Designing an antibody Fv against a sulfur transfer protein

The target is a sulfur transfer protein from the Terrabacteria group. The site is its last strand and the glycine-rich tail that follows, along with some neighbouring surface. All structures and binding outcomes here are computed predictions, and none has been measured in an assay.

Target sequence: MNLIINGEQKIINANSQVANLAIVIKELGFNPKLIVVEFNGLILSPQVWETQEVRDGDILEIVTIVGGGC

Starting Fv: VH: EVQLVESGGALVQPGRSLRLSCAASGFIFIIFAMHWVRQAPGKGLEWVSGIKGVGGDTGYADSVKGRFTISRDNAKNSLYLQVNSLRAEDTALYYCVKPLTVIYKGGEIGDEPSYWGQGTLVTVSS VL: DIVMTQFPLSLPVTPGEPASISCRSSQSVLDDEGYILLDWYLQKPGQSPQLLIYLASKRASGVPDRFSGSGSGTDFTLKISRVEAEDVGVYYCMQDLGKVTFGQGTRLEIK

Here is the predicted structure of the unmutated complex.
């Protein structure tokens, strides 16, 4: 599937055309504990990543956040 | 301009409960972890609790675990601390804190400064 | 929990002289990305704490260059090259690798 990640087109190897956001984040190699994900203009919490369907042409903005504790 | 405004502090008897609130503005609240830090009169800073912006993971100091509950409402840009079973040693000025955070995306690095509110005073006295 | 130990706890200084404050952590404050999660705060009398130094050595915006931070591993130092009257207050080191902890504070006073 083709996605737009931080303004760049990327091809994600998926066994099906339907994948969830948690799988896509893992395939992209981000540390899920350190990122904020904006999915098609909406910031989504990690609790919904496993239920958020990702499709061809979806737009992700991913920032890494370091520090701040918890 | 970033603002953090705490409220809900009061004079209460031991064993009572309070709900502390912090109204945040001037930044994208959901991105950042938020903390409560307290300072007893004439004493140093003590971290109380923290909550992540996205995902809502929480942490507590051992001294308050089981008695205090941190929460946030990202739609209202608000941070909360439910403080139960209050003791004399909980007497302090309670600060709402946005911590310093390093943010990077695609190799670009930005720093988001820390901000502290004015504090809300909790006094636990018999 | 990571214990942060400051030395000295009281620091009387003559204006114009250098000052040095030490902070030791009970374990590493290095995160998985290689950042040293060690910050320094100043609480001036009657004020909320303000950030001075972050990531062990970086000055926060608006902080004068007479303030510097250094250190690695578990040993960290805040230096003031020339103390001014406005520098009076309590200095705290802080780590935020997980649970946040502060040092006990160092009260800097003009003698």
């Amino acid at each position: 599937m083709n996605l737009i990640i931080n303004g760049e087109q990327k091809i994600i190897n998926a066994n099906s055309q339907v994948a969830n956001l948690a799988i896509v984040i893992k395939e992209l190699g981000f540390n899920p504990k350190l990122i904020v994900v904006e999915f098609n203009g909406l910031i989504l919490s990690p609790q919904v990543w496993e239920t958020q369907e990702v499709r061809d042409g979806d737009i992700l903005e991913i920032v890494t956040i370091v520090g701040g504790g918890c | 301009e970033v603002q953090l405004v705490e409220s809900g502090g009061a004079l209460v008897q031991p064993g009572r409960s309070l709900r502390l609130s912090c109204a945040a503005s001037g930044f994208i609240f959901i991105i950042f972890a938020m903390h409560w830090v307290r300072q007893a009169p004439g004493k140093g800073l003590e971290w109380v609790s923290g909550i992540k912006g996205v995902g809502g993971d929480t942490g507590y100091a051992d001294s308050v675990k089981g008695r205090f509950t941190i929460s946030r409402d990202n739609a209202k840009n608000s941070l909360y601390l439910q403080v139960n079973s209050l003791r004399a040693e909980d007497t302090a000025l309670y600060y709402c804190v946005k911590p310093l955070t390093v943010i990077y995306k695609g190799g670009e690095i930005g720093d988001e400064p820390s901000y502290w509110g004015q504090g809300t005073l909790v006094t636990v006295s018999s | 929990d990571i214990v942060m130990t400051q030395f000295p706890l009281s620091l009387p200084v003559t204006p114009g002289e250098p000052a040095s404050i030490s902070c030791r952590s009970s374990q590493s404050v290095l995160d998985d990305e290689g950042y040293i999660l060690l910050d320094w705060y100043l609480q001036k009398p009657g004020q909320s704490p303000q950030l001075l130094i972050y990531l062990a050595s970086k000055r926060a915006s608006g902080v004068p260059d007479r303030f510097s931070g250094s250190g690695s591993g578990t040993d960290f130092t805040l230096k003031i090259s020339r103390v001014e009257a406005e520098d009076v207050g309590v200095y705290y080191c802080m780590q935020d690798l997980g649970k946040v902890t502060f040092g006990q504070g160092t009260r800097l006073e003009i003698k």

Numbering runs sequentially along each chain, without an antibody scheme, and binder residues are marked heavy or light. Each design is compared with the parent sequence, meaning the best one so far.

At the start, heavy Val102 and Tyr104 in CDR-H3 pair backbone to backbone with target Val66 and Thr64, and heavy Lys105 forms a salt bridge with target Glu61. The target's tail, Gly67 to Cys70, meets heavy His35, Lys52 and Pro99 and light Leu37, Asp96 and Gly98. CDR-L1 touches target Leu34 and Val66, while CDR-H1 and CDR-H2 reach the patch around target Ile43 to Gln47.

Heavy p.Pro99Leu probably improves binding by a large margin in the prediction. Both residues lie against target Gly68 at the base of CDR-H3. Elsewhere, light Glu33 gains contact with target Val66 and heavy Val54 loses target Val36. Leucine may fill the space beside a glycine better, or removing proline may relax the loop, but the contacts don't settle it. This becomes the parent sequence.

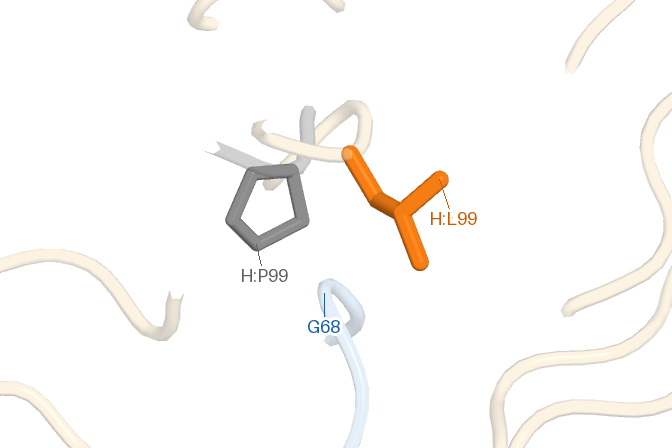
Heavy p.Pro99Leu beside target Gly68, with the old side chain gray, the new one orange and the target blue. Only one of the repeated predictions is pictured each time, with dashes for its possible hydrogen bonds; the discussion ignores those that don't recur across predictions.

The binder bearing heavy p.Tyr104Lys + light p.Asp96Asn is predicted to stick about as well as the parent sequence. Heavy Lys104 keeps the backbone bond to target Thr64 but loses tyrosine's packing. In CDR-L3, light Asn96 only grazes target Gly67 to Gly69, where aspartate made hydrogen bonds. A new contact between heavy Ile103 and target Ile65 may compensate. Neither change is kept.

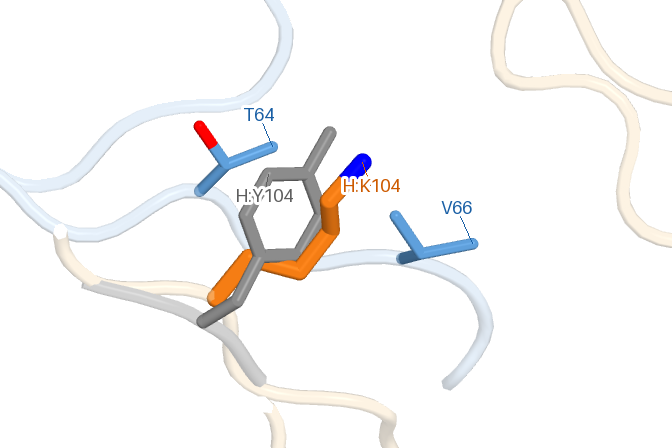
Heavy p.Tyr104Lys with target Thr64 and Val66.

In the modelled complex, the heavy p.Gly50Leu + heavy p.Tyr104Glu variant binds far less favorably than the parent sequence. Heavy Gly50 in CDR-H2 brushes target Cys70, whereas leucine finds no steady contact. Heavy Glu104 retains only the backbone bond to target Thr64. Heavy His35 loses target Gly68 and Gly69, and heavy Lys52 its bond to target Lys33. Leucine may crowd the tail's seat, though either change could be responsible, and both are dropped.

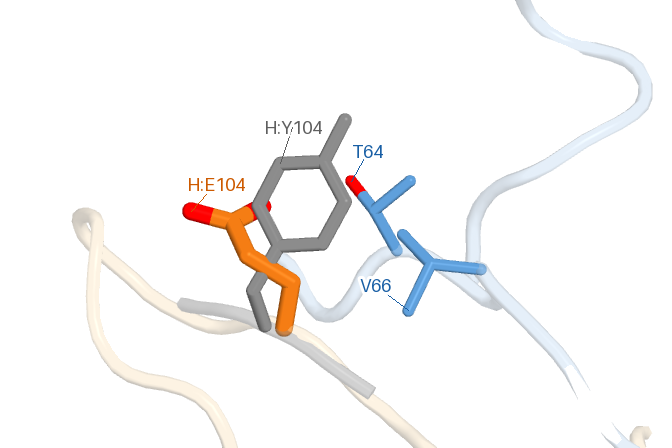
Heavy p.Tyr104Glu with target Thr64 and Val66.

The predicted interface for heavy p.Tyr104His + light p.Asp96Glu is likely far worse than that of the parent sequence. Histidine loses both the bond and the packing with target Thr64 and merely skims target Val63. Light Glu96 still bonds to the tail but no longer rests against target Gly68. Disrupted strand pairing is a plausible cause, although this design cannot separate the two changes. Neither is kept.

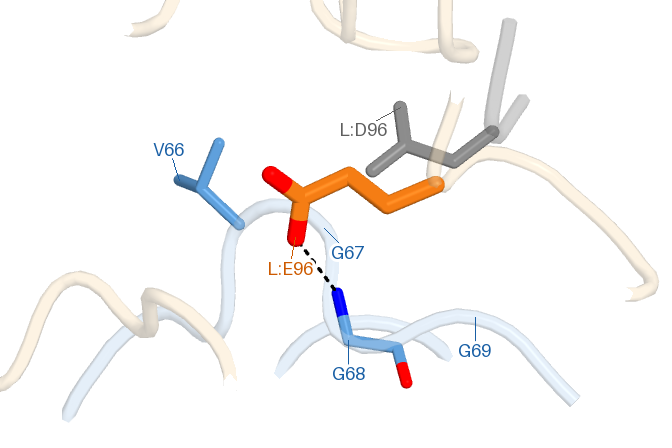
Light p.Asp96Glu with target Val66 through Gly69.

With heavy p.Ile28Glu + heavy p.Leu100His, the modelled association seems to improve. Heavy position 28 in CDR-H1 has no steady target contact before or after, and heavy position 100 in CDR-H3 keeps its backbone bond to target Gly68. Both changes replace a greasy side chain with a polar one, but the contacts don't explain the gain or show which matters. Both enter the parent sequence.

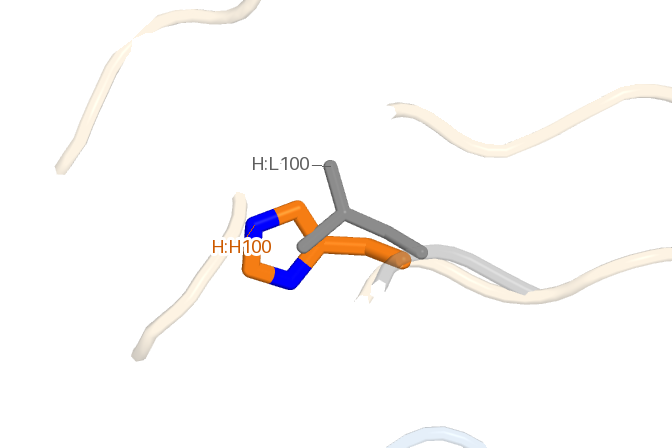
Heavy p.Leu100His, with no target residue near enough to be drawn.

Computed against the parent sequence, heavy p.Thr101Ser comes out about flat for binding. Threonine in CDR-H3 leans on target Ile65, while serine, one methyl smaller, only brushes target Ile65 to Gly68. That methyl apparently contributes little. Threonine stays.

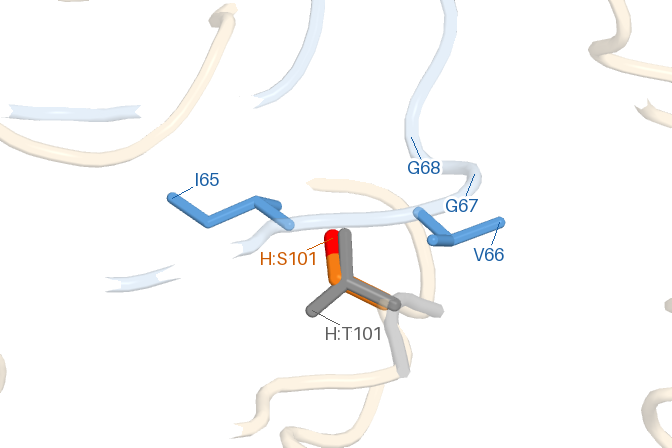
Heavy p.Thr101Ser with target Ile65 through Gly68.

Light p.Asp96Glu on its own probably impairs binding in the model. Aspartate sits against target Gly68 and pairs backbone to backbone with target Gly69. Glutamate still hydrogen bonds to both, but loses that pairing and shifts its packing to target Gly67, which light Leu37 stops touching. Since the charge is unchanged, the extra methylene is the likely problem. The change is dropped.

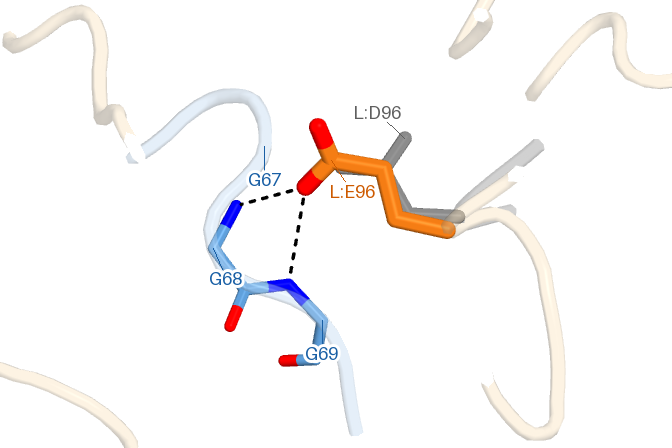
Light p.Asp96Glu with target Gly67, Gly68 and Gly69.

The binder bearing heavy p.Lys105Leu is expected to hold the target about as well as the parent sequence. Leucine gives up the salt bridge to target Glu61 and close contact with target Asn6 and Val63, while heavy Ile103 picks up target Ile65. Salt bridges often yield little once the cost of shedding water is paid, which may apply here. Lysine stays.

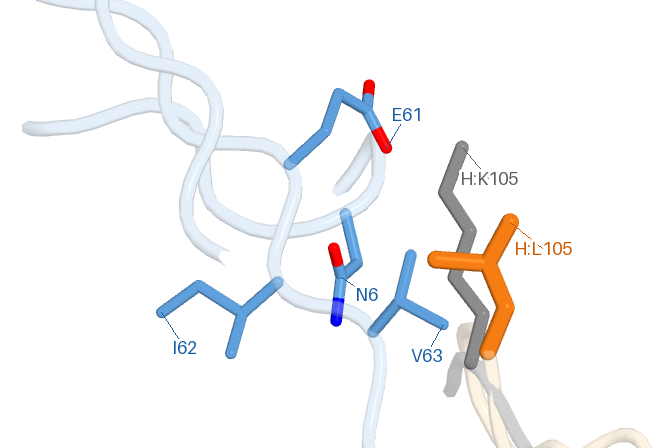
Heavy p.Lys105Leu with target Asn6, Glu61, Ile62 and Val63.

In the predicted complex, the heavy p.Val102Asp variant binds less favorably than the parent sequence. The backbone bond to target Val66 survives, but the surroundings shift: heavy Tyr104 moves its packing from target Thr64 to Val66, heavy Ile31 loses target Ile65, and light Glu33 loses target Val66. Aspartate is charged and a poor strand former, so it probably suits this hydrophobic stretch badly. Valine stays.

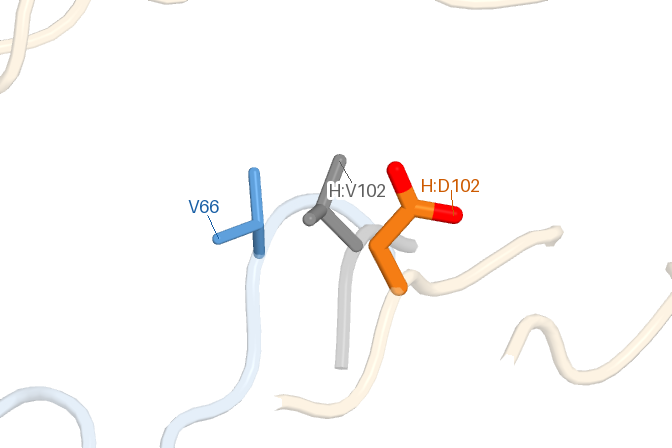
Heavy p.Val102Asp with target Val66.

The modelled interface for light p.Asp31Met is likely on a par with that of the parent sequence. Aspartate in CDR-L1 hardly reaches target Val66, whereas methionine settles against both target Leu34 and Val66. Meanwhile, light Glu33 trades target Val66 for a hydrogen bond to target Asn31, and light Asp96 loses its backbone bond to target Gly69. The gains and losses may cancel, and the change is not kept.

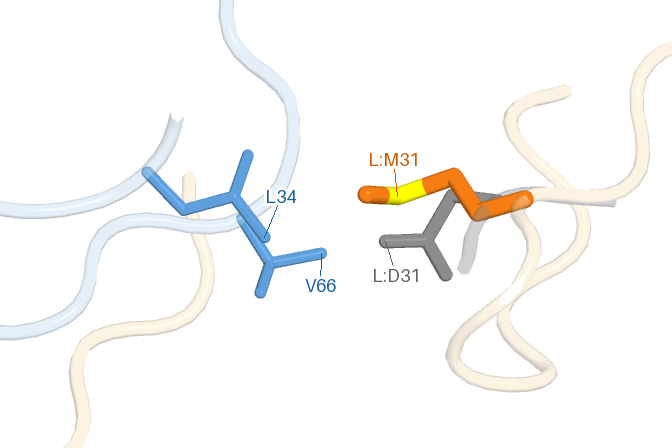
Light p.Asp31Met with target Leu34 and Val66.

With heavy p.Gly55Ser, the predicted association seems to hold. This CDR-H2 position keeps its backbone hydrogen bond to target Gln47 and adds contact with target Pro46, while heavy Val54 gains target Val36 and Ile43. There appears to be room for a small side chain, but no clear reward. Glycine stays.

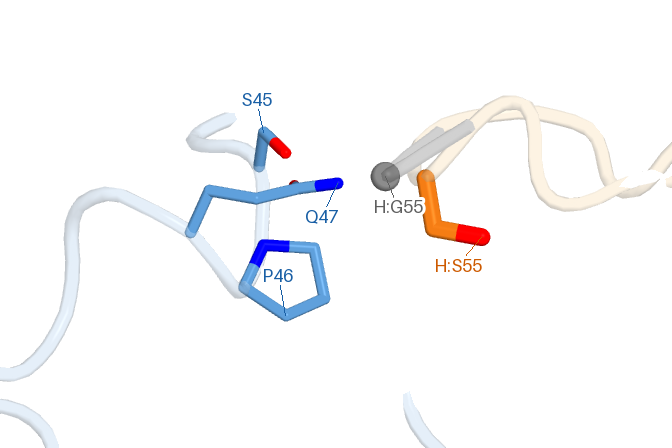
Heavy p.Gly55Ser with target Ser45, Pro46 and Gln47.

Computed against the parent sequence, heavy p.Gly50Asn is negative for binding. A faint touch on target Cys70 becomes a faint touch on target Gly69, which heavy His35 no longer lies against. Heavy Lys52 switches its hydrogen bond from target Lys33 to Cys70. The leucine design disturbs the same two binder residues, suggesting that the tail needs the space glycine leaves. The change is dropped.

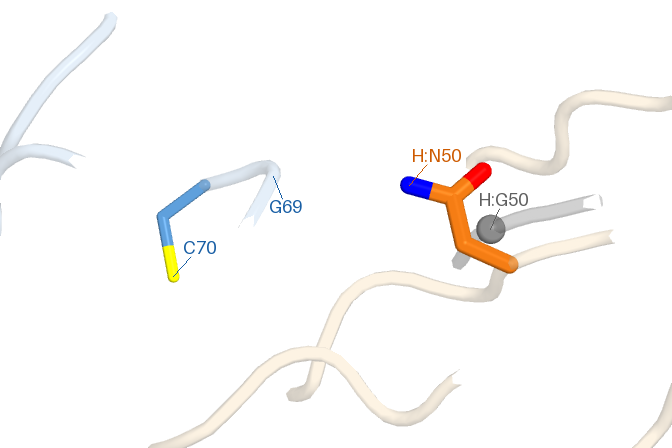
Heavy p.Gly50Asn with target Gly69 and Cys70.

Heavy p.Ile51Val + light p.Asp96Gln probably weakens binding in the model. Heavy position 51 in CDR-H2 only skims target Cys70 either way. Light Gln96 behaves like glutamate, moving its packing from target Gly68 to Gly67 and losing the backbone pairing with target Gly69. Heavy Lys52 also loses its bond to target Lys33. This again suggests excess length at light position 96, though the valine may contribute. Neither is kept.

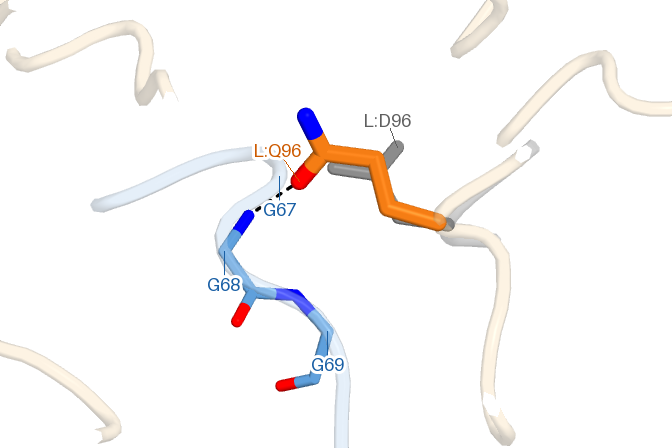
Light p.Asp96Gln with target Gly67, Gly68 and Gly69.

The binder bearing heavy p.Tyr104Ile is predicted to stick better than the parent sequence. Isoleucine makes the same backbone bond and packing with target Thr64 as tyrosine, so the contacts alone don't explain the gain. Beta-branched residues favor an extended backbone, and isoleucine may steady the strand pairing while preserving packing that the lysine, glutamate and histidine designs lose. It joins the parent sequence.

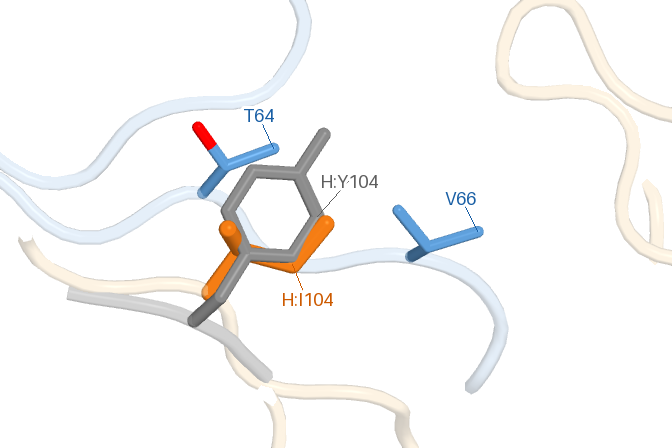
Heavy p.Tyr104Ile with target Thr64 and Val66.

In the modelled complex, the light p.Asp31Glu variant binds about as favorably as the parent sequence. Light Asp31 now rests against target Val66, and glutamate does likewise, while light Glu33 loses its contact there. Taken with methionine, this suggests a tolerant position. Aspartate stays.

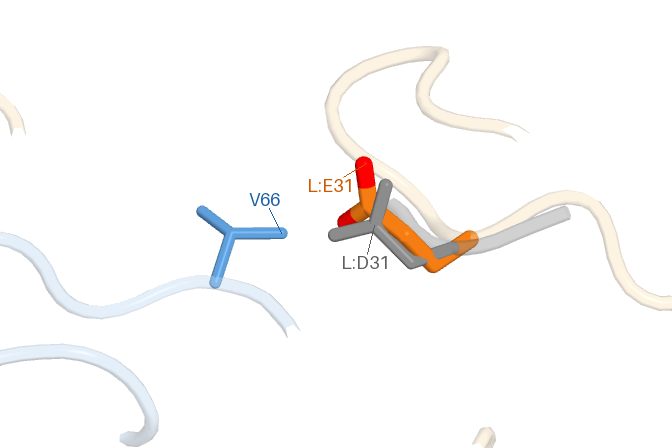
Light p.Asp31Glu with target Val66.

The predicted interface for heavy p.Asp57Glu + light p.Asp96Glu is likely worse than that of the parent sequence. Heavy position 57 in CDR-H2 scarcely meets target Cys70 with either residue. Light Glu96 repeats its shift toward target Gly67, light Asp31 and Glu33 lose target Val66, and heavy Ile104 loses its packing with target Thr64, despite some gains elsewhere. The light change is unfavorable alone, making it the likelier cause. Both are dropped.

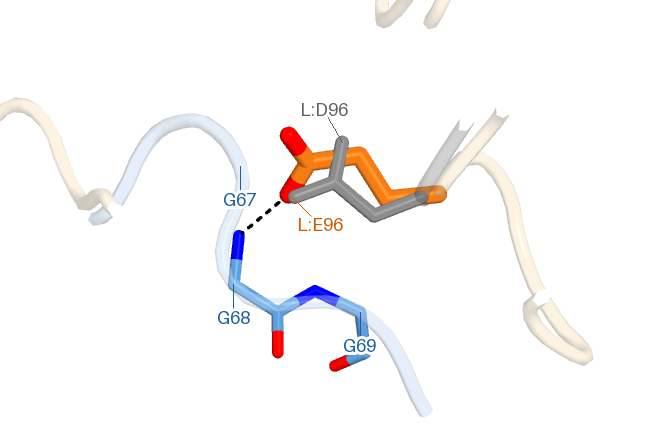
Light p.Asp96Glu beside target Gly67 through Gly69.

With heavy p.Ile30Val, the computed association seems to hold. Both side chains reach target Ile43 from CDR-H1, so the smaller hydrophobic residue appears sufficient without offering an advantage. Isoleucine stays.

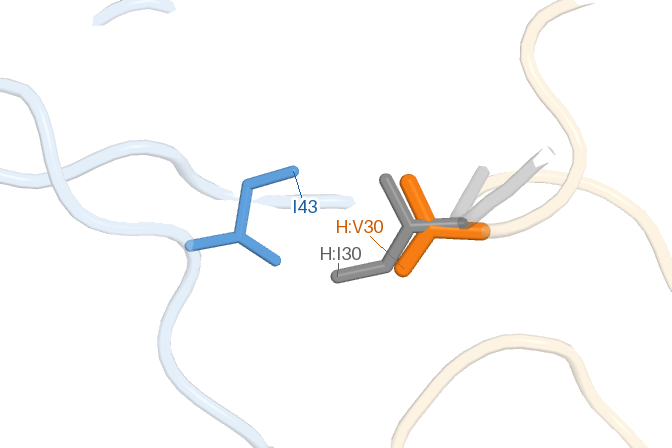
Heavy p.Ile30Val with target Ile43.

The best design overall carries heavy p.Ile28Glu + p.Pro99Leu + p.Leu100His + p.Tyr104Ile, with the light chain unchanged. It is predicted to bind far better than the starting Fv, and its interface is modelled with confidence.

Final Fv: VH: EVQLVESGGALVQPGRSLRLSCAASGFEFIIFAMHWVRQAPGKGLEWVSGIKGVGGDTGYADSVKGRFTISRDNAKNSLYLQVNSLRAEDTALYYCVKLHTVIIKGGEIGDEPSYWGQGTLVTVSS VL: DIVMTQFPLSLPVTPGEPASISCRSSQSVLDDEGYILLDWYLQKPGQSPQLLIYLASKRASGVPDRFSGSGSGTDFTLKISRVEAEDVGVYYCMQDLGKVTFGQGTRLEIK

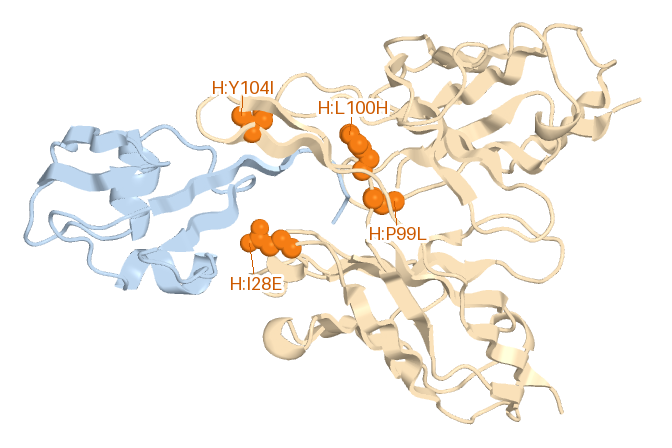
The whole final complex, with the target pale blue, the binder pale orange and the side chains that differ from the start as orange spheres.

The predictions favor a binder that grips the backbone of the target's last strand and tail. Along the strand, that means hydrophobic, beta-branched residues: heavy Val102 opposite target Val66, and heavy Ile104 opposite target Thr64. At the tail, they favor heavy Leu99 against target Gly68, with hydrogen bonds from heavy His35, light Asp96 and the backbones of heavy His100 and light Gly98. Heavy Glu28 and His100 are supported only as a pair. Heavy position 50 does best as glycine, and light position 96 with a short side chain, either aspartate or, in one combined design, asparagine.

The changes to avoid are added bulk at heavy 50, aspartate at heavy 102, and the longer glutamate or glutamine at light 96. Glutamate and histidine at heavy 104 are also suspect, although they, like that glutamine, appear only alongside another change. Heavy 30, 55, 101 and 105 and light 31 tolerate the substitutions tried, and there neither extra contact nor a lost salt bridge makes a clear difference to predicted binding.